Side-chain swaps in a minibinder against the bacterial CRISPR-associated endoribonuclease Cas2

The target is the CRISPR-associated endoribonuclease Cas2 from Bacteria; the chain modelled may be one domain of it.
Target sequence: MMVLVSYDVSTSSPGGDKRLRKVAKACRDLGQRVQFSVFEIEVDPAQWTALRQRLCDLIDPDIDSLRFYHLGAKWEARVEHVGAKPSLDLKGPLIF
Starting minibinder, 64 residues: MSKVYKEIKKISKEIIKEIKPDEDSYSLYKRMKKRFKESGLYSDKYYKLFIQIFFDLYPIWKNQ

Here is the predicted structure of the unmutated complex.
């Protein structure tokens, strides 16, 4: 299964650098980095379940966030968001 | 609106016009990834923005 993982870990708070390194290492152990904070994860369902739990345990949900994009047979990906809410309004300037 | 956002919108519209009726999300992602690399807009921020456009925003608008 293929999952895109993107994360936003606050490094301005205490412990942020350590959380960032641990999140990045967890993703790197199972996937390929395509950007600083974006990974392509191709694993079986059991490996994904373990990775998802590990990432959720590593972040501070008040200030950090994770997004998971499950790629599959439909062109429409299944999307998950964990942690601090998305702050960006994308609807106006990007109307198709 | 910044010049970068205008360029992202242009590239996104071009990709959307090329979507096949039965294209899966993995195939779409690979085409987006290729076009994004060719655009010269190499950054963590813009890569995340392209992902959001194609997998958060466009599916909502297509189903309207």
């Amino acid at each position: 299964m293929m999952v895109l993982v993107s994360y936003d870990v606050s490094t301005s708070s205490p412990g942020g650098d350590k959380r960032l390194r641990k999140v990045a290492k967890a993703c790197r152990d199972l996937g390929q980095r395509v950007q600083f904070s974006v990974f392509e994860i191709e694993v079986d369902p059991a490996q994904w379940t373990a990775l998802r739990q590990r990432l959720c345990d590593l972040i501070d949900p008040d200030i950090d966030s994770l997004r998971f994009y499950h790629l599959g047979a439909k062109w429409e990906a299944r999307v998950e968001h964990v942690g601090a809410k998305p702050s960006l309004d994308l609807k106006g300037p990007l109307i198709f | 609106m910044s010049k970068v956002y205008k360029e992202i919108k242009k590239i996104s519209k071009e990709i959307i016009k090329e979507i096949k009726p039965d294209e899966d999300s993995y195939s779409l992602y690979k085409r987006m990834k290729k076009r994004f690399k060719e655009s010269g807009l190499y950054s963590d921020k813009y890569y995340k923005l392209f992902i959001q456009i194609f997998f958060d925003l466009y599916p909502i608008w297509k189903n309207q």
Every structure and outcome below is a computational prediction; none comes from an assay.

The thing to know about K9I, Q52R and D56K is that together they are predicted to weaken the interaction with the target. The parent is unchanged. In the parent, Asp56 on binder helix 3 forms a salt bridge with target Arg67, a strand residue. Lys56 makes no steady contact, and Arg52 now packs on Arg67 despite their like charge. The pose also shifts, and Ser25 loses a backbone hydrogen bond with Lys74. Crowding positive charge around Arg67 probably contributes.

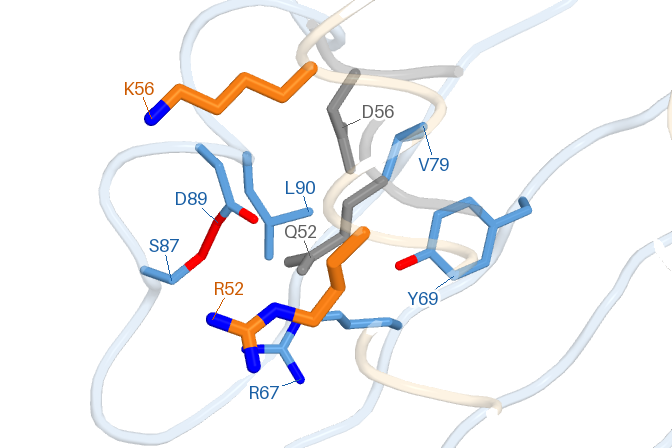
Close-up of Q52R and D56K, with the old side chains in gray, the new ones in orange and target residues including Arg67, Tyr69 and Leu90 in blue. Each close-up shows one of several predicted models, with close polar atoms joined by dashes; only those that persist from model to model count as bonds in the text.

Summary for Y47F, Q52R and K62L: a large predicted setback, so the parent stays. All three positions lie on helix 3. Tyr47 packs on target Val34, Gln35 and Val38, Gln52 only grazes Arg67 and Tyr69, and Lys62 lies against Trp75 in a target loop. The mutant has no reliable modelled placement, so its new contacts are unknown and the fault cannot be assigned to one swap.

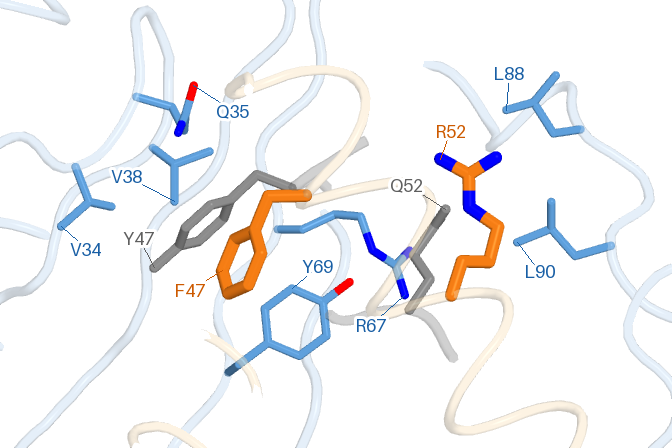
Close-up of Y47F and Q52R, with the mutant laid onto the earlier design's pose, near target Val34, Gln35, Val38, Arg67 and Tyr69.

Engineered into the parent, D44Y, K48H and D56N are predicted to loosen binding to the target greatly, and they are not carried forward. At the start of helix 3, the Asp44 side chain hydrogen-bonds to Ser37 and to the backbone of Phe36 and Ser37. Lys48 packs on Ser6 and Val38 and hydrogen-bonds to Ser37 and the Tyr7 backbone, while Asp56 holds Arg67. The mutant cannot be placed with confidence. Tyrosine, bulky and uncharged, is probably a poor stand-in for the compact acid at position 44.

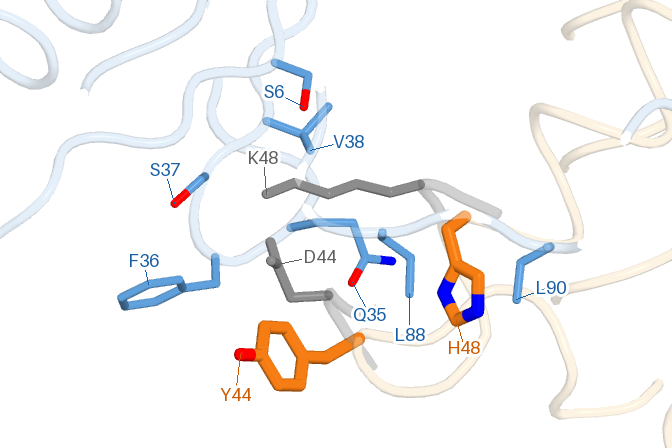
Close-up of D44Y and K48H, with target Ser6, Gln35, Phe36, Ser37 and Val38.

The thing to know about I51L, Q52R and F54L is that together they are predicted to strengthen the interaction with the target by a large margin. This mutant becomes the parent. On helix 3, Leu51 keeps the packing on Tyr69 but gives up Leu4. Arg52 packs on Leu88 while sitting close to the like-charged Arg67, and residue 54 only brushes Trp75 before and after. These contacts do not explain so large a gain, though the retained Asp56 may soften the charge clash.

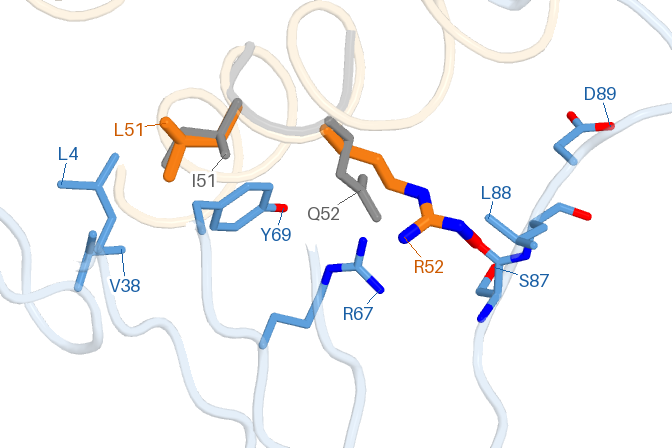
Close-up of I51L and Q52R, with target Leu4, Arg67, Tyr69 and Leu88.

Summary for I53F, D56E and L57S: a large predicted setback, and the parent stands. Ile53 packs on target Ile95, Asp56 keeps its salt bridge with Arg67, and Leu57 lightly touches Leu88. No dependable pose emerges for the mutant. Glutamate preserves the negative charge at 56, so loss of charge there cannot be the reason. A poor fit for the bulkier Phe53 is one possibility, but the swaps are not separated.

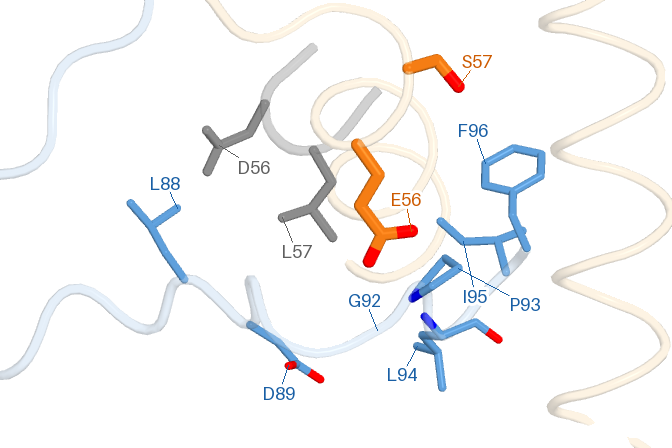
Close-up of D56E and L57S, with the mutant laid onto the earlier design's pose, near target Leu88, Pro93, Leu94 and Ile95.

Engineered into the parent, Y47W, K48E and Y58L are predicted to loosen binding to the target greatly, and none is kept. Tyr47 packs on Val34, Gln35 and Val38. Lys48 reaches Ser6, Ser37, Val38 and the Tyr7 backbone, and Tyr58, further along helix 3, packs on Trp75. The model finds no trustworthy position for the mutant. Leucine lacks the large aromatic ring that Tyr58 sets against Trp75, which may be part of the cost.

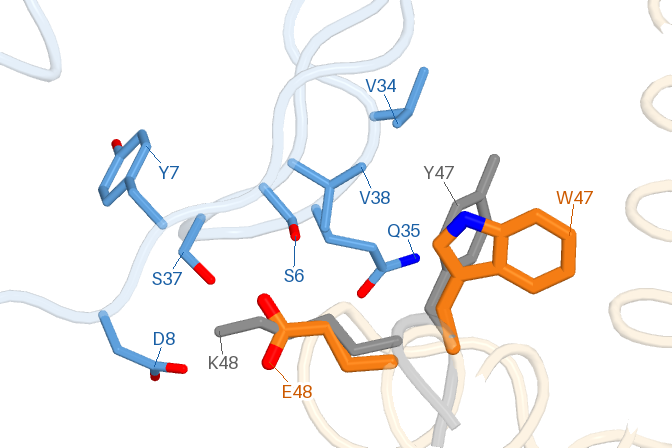
Close-up of Y47W and K48E, with the mutant laid onto the earlier design's pose, near target Ser6, Tyr7, Val34, Gln35 and Val38.

The thing to know about S43T, K48D and D56N is that together they are predicted to weaken the interaction with the target severely. The parent is retained. Thr43, in the loop before helix 3, grazes Gln35 just as Ser43 does. Asp48 gains a salt bridge with Arg67 and hydrogen bonds to Ser6 and Tyr69, but the lysine's links to Ser37, Val38 and Tyr7 disappear. Asn56 packs on Val79 instead of pairing with Arg67. The shorter, oppositely charged Asp48 probably cannot cover what the long lysine reaches.

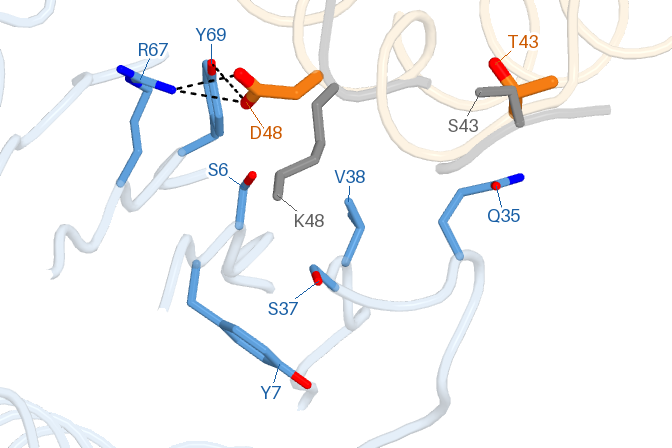
Close-up of S43T and K48D, with target Ser6, Tyr7, Gln35, Ser37, Val38 and Arg67.

Summary for K3P, Y5M and Y47F: a predicted improvement, and this mutant becomes the parent. Residue 3 on helix 1 has no steady target contact before or after, and Met5 loses only a faint touch on Leu94. Phe47 keeps the packing on Val34, Gln35 and Val38, although Asp44 loses a backbone hydrogen bond to Gln35. The ring at 47 seems to matter more than its hydroxyl, but the gain belongs to the three swaps jointly.

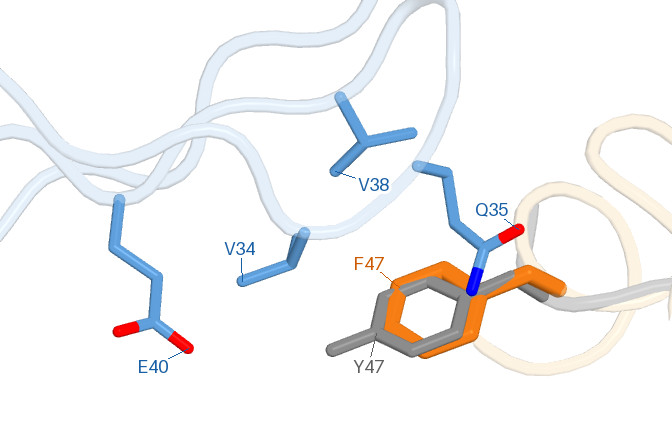
Close-up of Y47F, with target Val34, Gln35, Val38 and Glu40.

Engineered into the parent, Y42S, Y46D and I60K are predicted to loosen binding to the target, so they are dropped. None of the three original residues makes steady contact with Cas2, and only Ser42 gains so much as a light touch, on Gln35. Elsewhere, Lys13 and Ile16 on helix 1 lose Phe96, at the target's C-terminus, and Glu23 loses its backbone pairing with Trp75. The direct contacts of the swapped residues do not explain the loss; an indirect effect of the added polarity is possible.

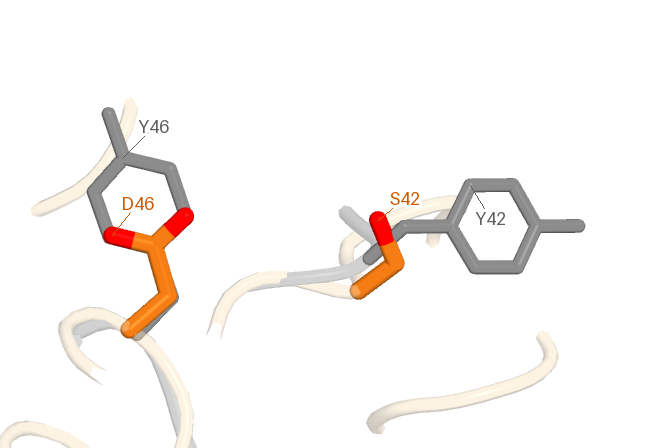
Close-up of Y42S and Y46D, with no target residue close enough to be drawn.

The thing to know about K13P, K33R and F36L is that together they are predicted to weaken the interaction with the target severely. The parent remains. Pro13 still packs on Phe96, and Arg33 on helix 2 keeps the salt bridge with Glu40, as expected for another positive side chain. Leu36 loses the packing on Gln35 that Phe36 provides, and Tyr58 loses Phe96. Proline generally fits poorly inside a helix, so K13P may do harm that its own contact does not show.

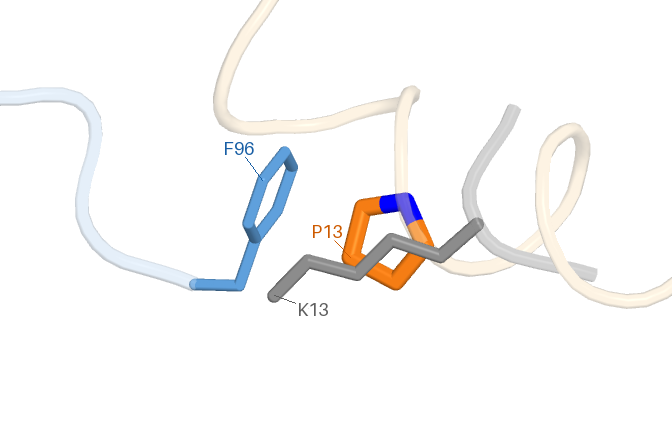
Close-up of K13P, with the old binder laid onto the new pose, near target Phe96.

Summary for E23K, K48E and Y58H: a large predicted setback, with the parent kept. Glu23, in the loop before helix 2, loses its backbone hydrogen bond with Trp75. Glu48 pairs with Arg67 and hydrogen-bonds to Ser6 and Tyr69, yet forfeits the lysine's contacts. His58 makes no steady contact where Tyr58 packs on Trp75 and Phe96, and the whole pose shifts. Histidine's smaller ring is a plausible contributor.

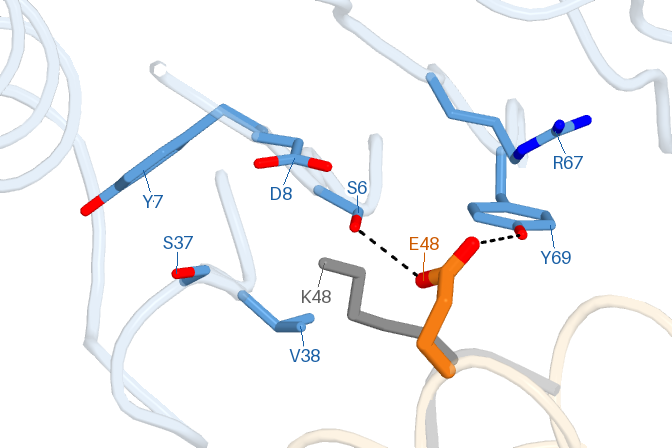
Close-up of K48E, with target Ser6, Tyr7, Ser37, Val38, Arg67 and Tyr69.

Engineered into the parent, K20A, E23D and Y26F are predicted to loosen binding to the target greatly, and they go no further. Lys20 only brushes Trp75, Glu23 pairs with it through the backbone, and Tyr26 on helix 2 packs on Met2 and Leu71. The mutant's pose is too uncertain to read. Y26F removes just a hydroxyl, and the known contacts do not explain the size of the loss.

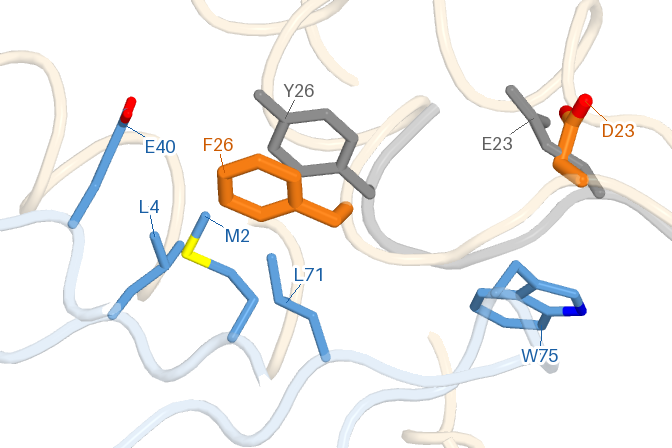
Close-up of E23D and Y26F, with the mutant laid onto the earlier design's pose, near target Met2, Leu4, Leu71 and Trp75.

The thing to know about I16V, I19L and Y26D is that together they are predicted to weaken the interaction with the target severely. The parent is not replaced. Ile16 packs on Phe96, Ile19 on Trp75, and Tyr26 on Met2 and Leu71. Again no firm placement results. A charged aspartate probably suits the greasy Met2 and Leu71 badly, though that cannot account for the loss seen with Y26F and its companions.

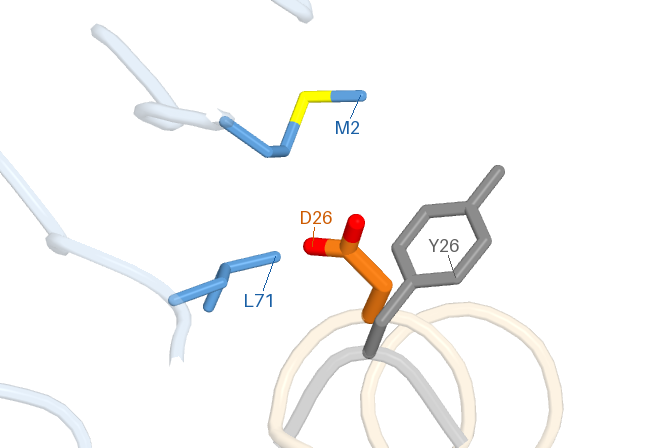
Close-up of Y26D, with the mutant laid onto the earlier design's pose, near target Met2 and Leu71.

Summary for E23R, Y29M and N63Q: a large predicted setback, leaving the parent in place. Tyr29 on helix 2 packs on Leu4, Glu40 and Leu71 and hydrogen-bonds to Glu40. Glu23 pairs with Trp75 through the backbone, and Asn63 barely meets Glu76. The mutant's contacts cannot be resolved. Methionine is greasy but has no hydroxyl to bond with Glu40, a likely but unisolated cost.

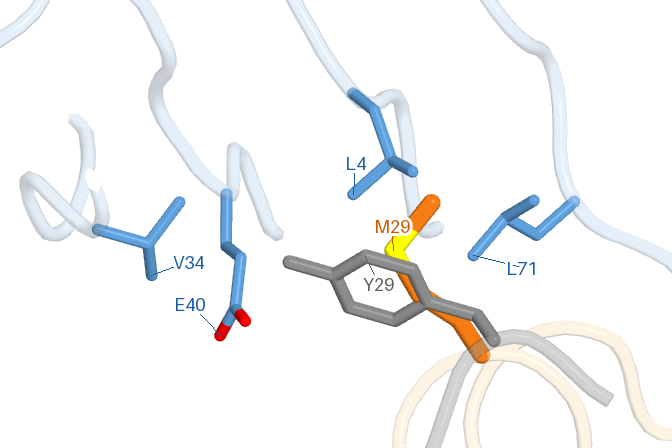
Close-up of Y29M, with the mutant laid onto the earlier design's pose, near target Leu4, Val34, Glu40 and Leu71.

Engineered into the parent, Y42S, R52E and K62L are predicted to loosen binding to the target greatly, and the parent holds. Arg52 packs on Arg67, Pro86 and Leu90, Lys62 packs on Trp75, and Tyr42 has no steady contact. The model does not settle on a pose. On charge alone, glutamate should suit Arg67 better than arginine does, so simple charge matching does not explain this result.

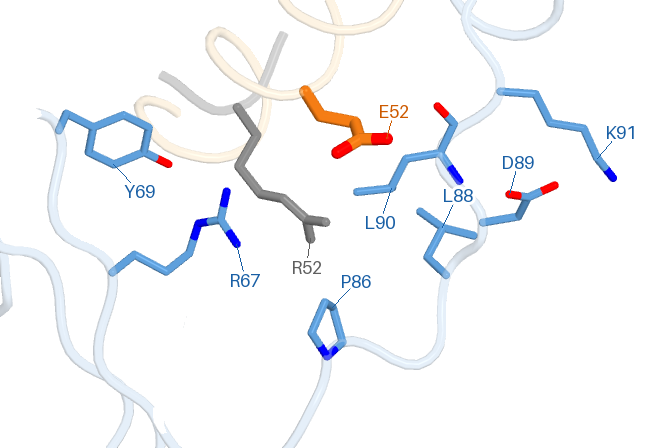
Close-up of R52E, with the mutant laid onto the earlier design's pose, near target Arg67, Tyr69, Pro86, Leu88 and Leu90.

The thing to know about Y26K, L51F and D56M is that together they are predicted to weaken the interaction with the target severely. The parent survives. Tyr26 packs on Met2 and Leu71, Leu51 on Tyr69, and Asp56 is paired with Arg67. The mutant's placement is unreliable. Methionine carries no charge, so it cannot replace the salt bridge, which probably adds to the loss.

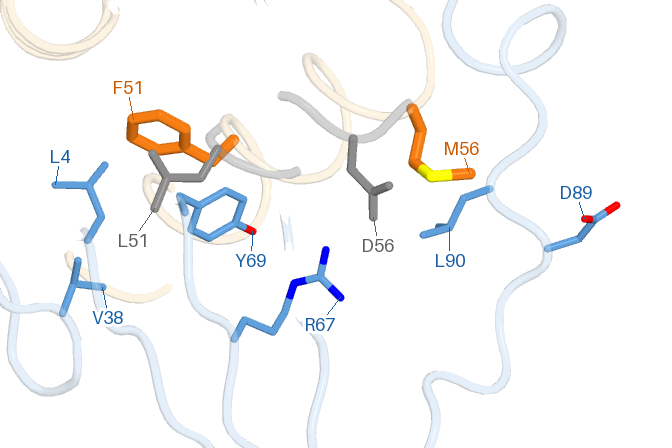
Close-up of L51F and D56M, with the mutant laid onto the earlier design's pose, near target Leu4, Arg67, Tyr69 and Leu90.

Summary for I19A, D24E and I53T: a large predicted setback, and the parent is unchanged. Ala19 loses Trp75, and Thr53 loses Ile95 and Phe96. Glu24, in the loop before helix 2, swaps firm packing on Ala73 for light touches on Gly72, Lys74 and Trp75. Leu51 regains Leu4, but Ile16 and Tyr58 lose Phe96. The smaller side chains at 19 and 53 probably leave greasy target surface uncovered.

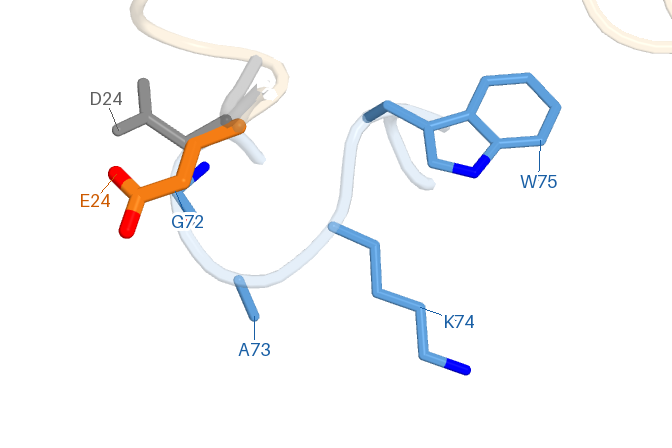
Close-up of D24E, with target Gly72, Ala73, Lys74 and Trp75.

The overall best design carries K3P, Y5M, Y47F, I51L, Q52R and F54L, and is predicted to be far better than the start.
Final sequence: MSPVMKEIKKISKEIIKEIKPDEDSYSLYKRMKKRFKESGLYSDKYFKLFLRILFDLYPIWKNQ

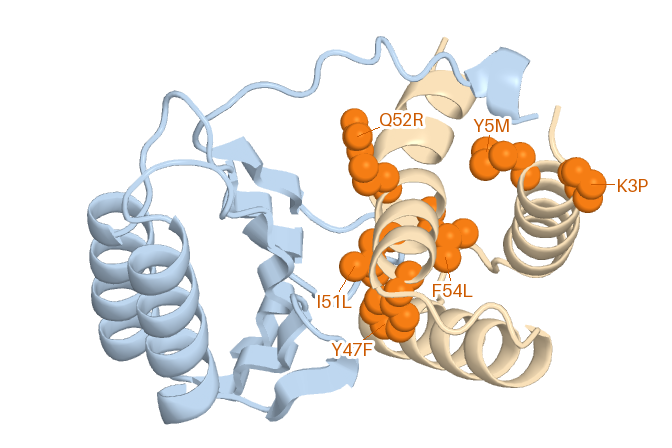
The whole final complex, with the target in pale blue, the binder in pale orange and the side chains that differ from the start as orange spheres.

The predictions favor a binder that meets Cas2 with a few matched chemistries. Near Ser37, they favor a compact acid at 44 and a long, positive lysine at 48; histidine, aspartate and glutamate at 48 all appear in losing mutants, even when the acids reach Arg67. Arg67 itself is best paired with Asp56, since lysine, asparagine, glutamate and methionine there all accompany losses. Glu40 wants a hydrogen-bonding Tyr29 and a positive charge at 33. An aromatic ring suits Val34 and Val38 at 47, where phenylalanine is carried forward. Tyrosine at 26 and 58, and isoleucine at 19 and 53, cover the greasy patches around Met2, Leu71, Trp75, Ile95 and Phe96. What to avoid is charge at 26, shrinkage at 19 or 53, and proline within helix 1 at 13. Because swaps always come in threes, each of these lessons remains provisional.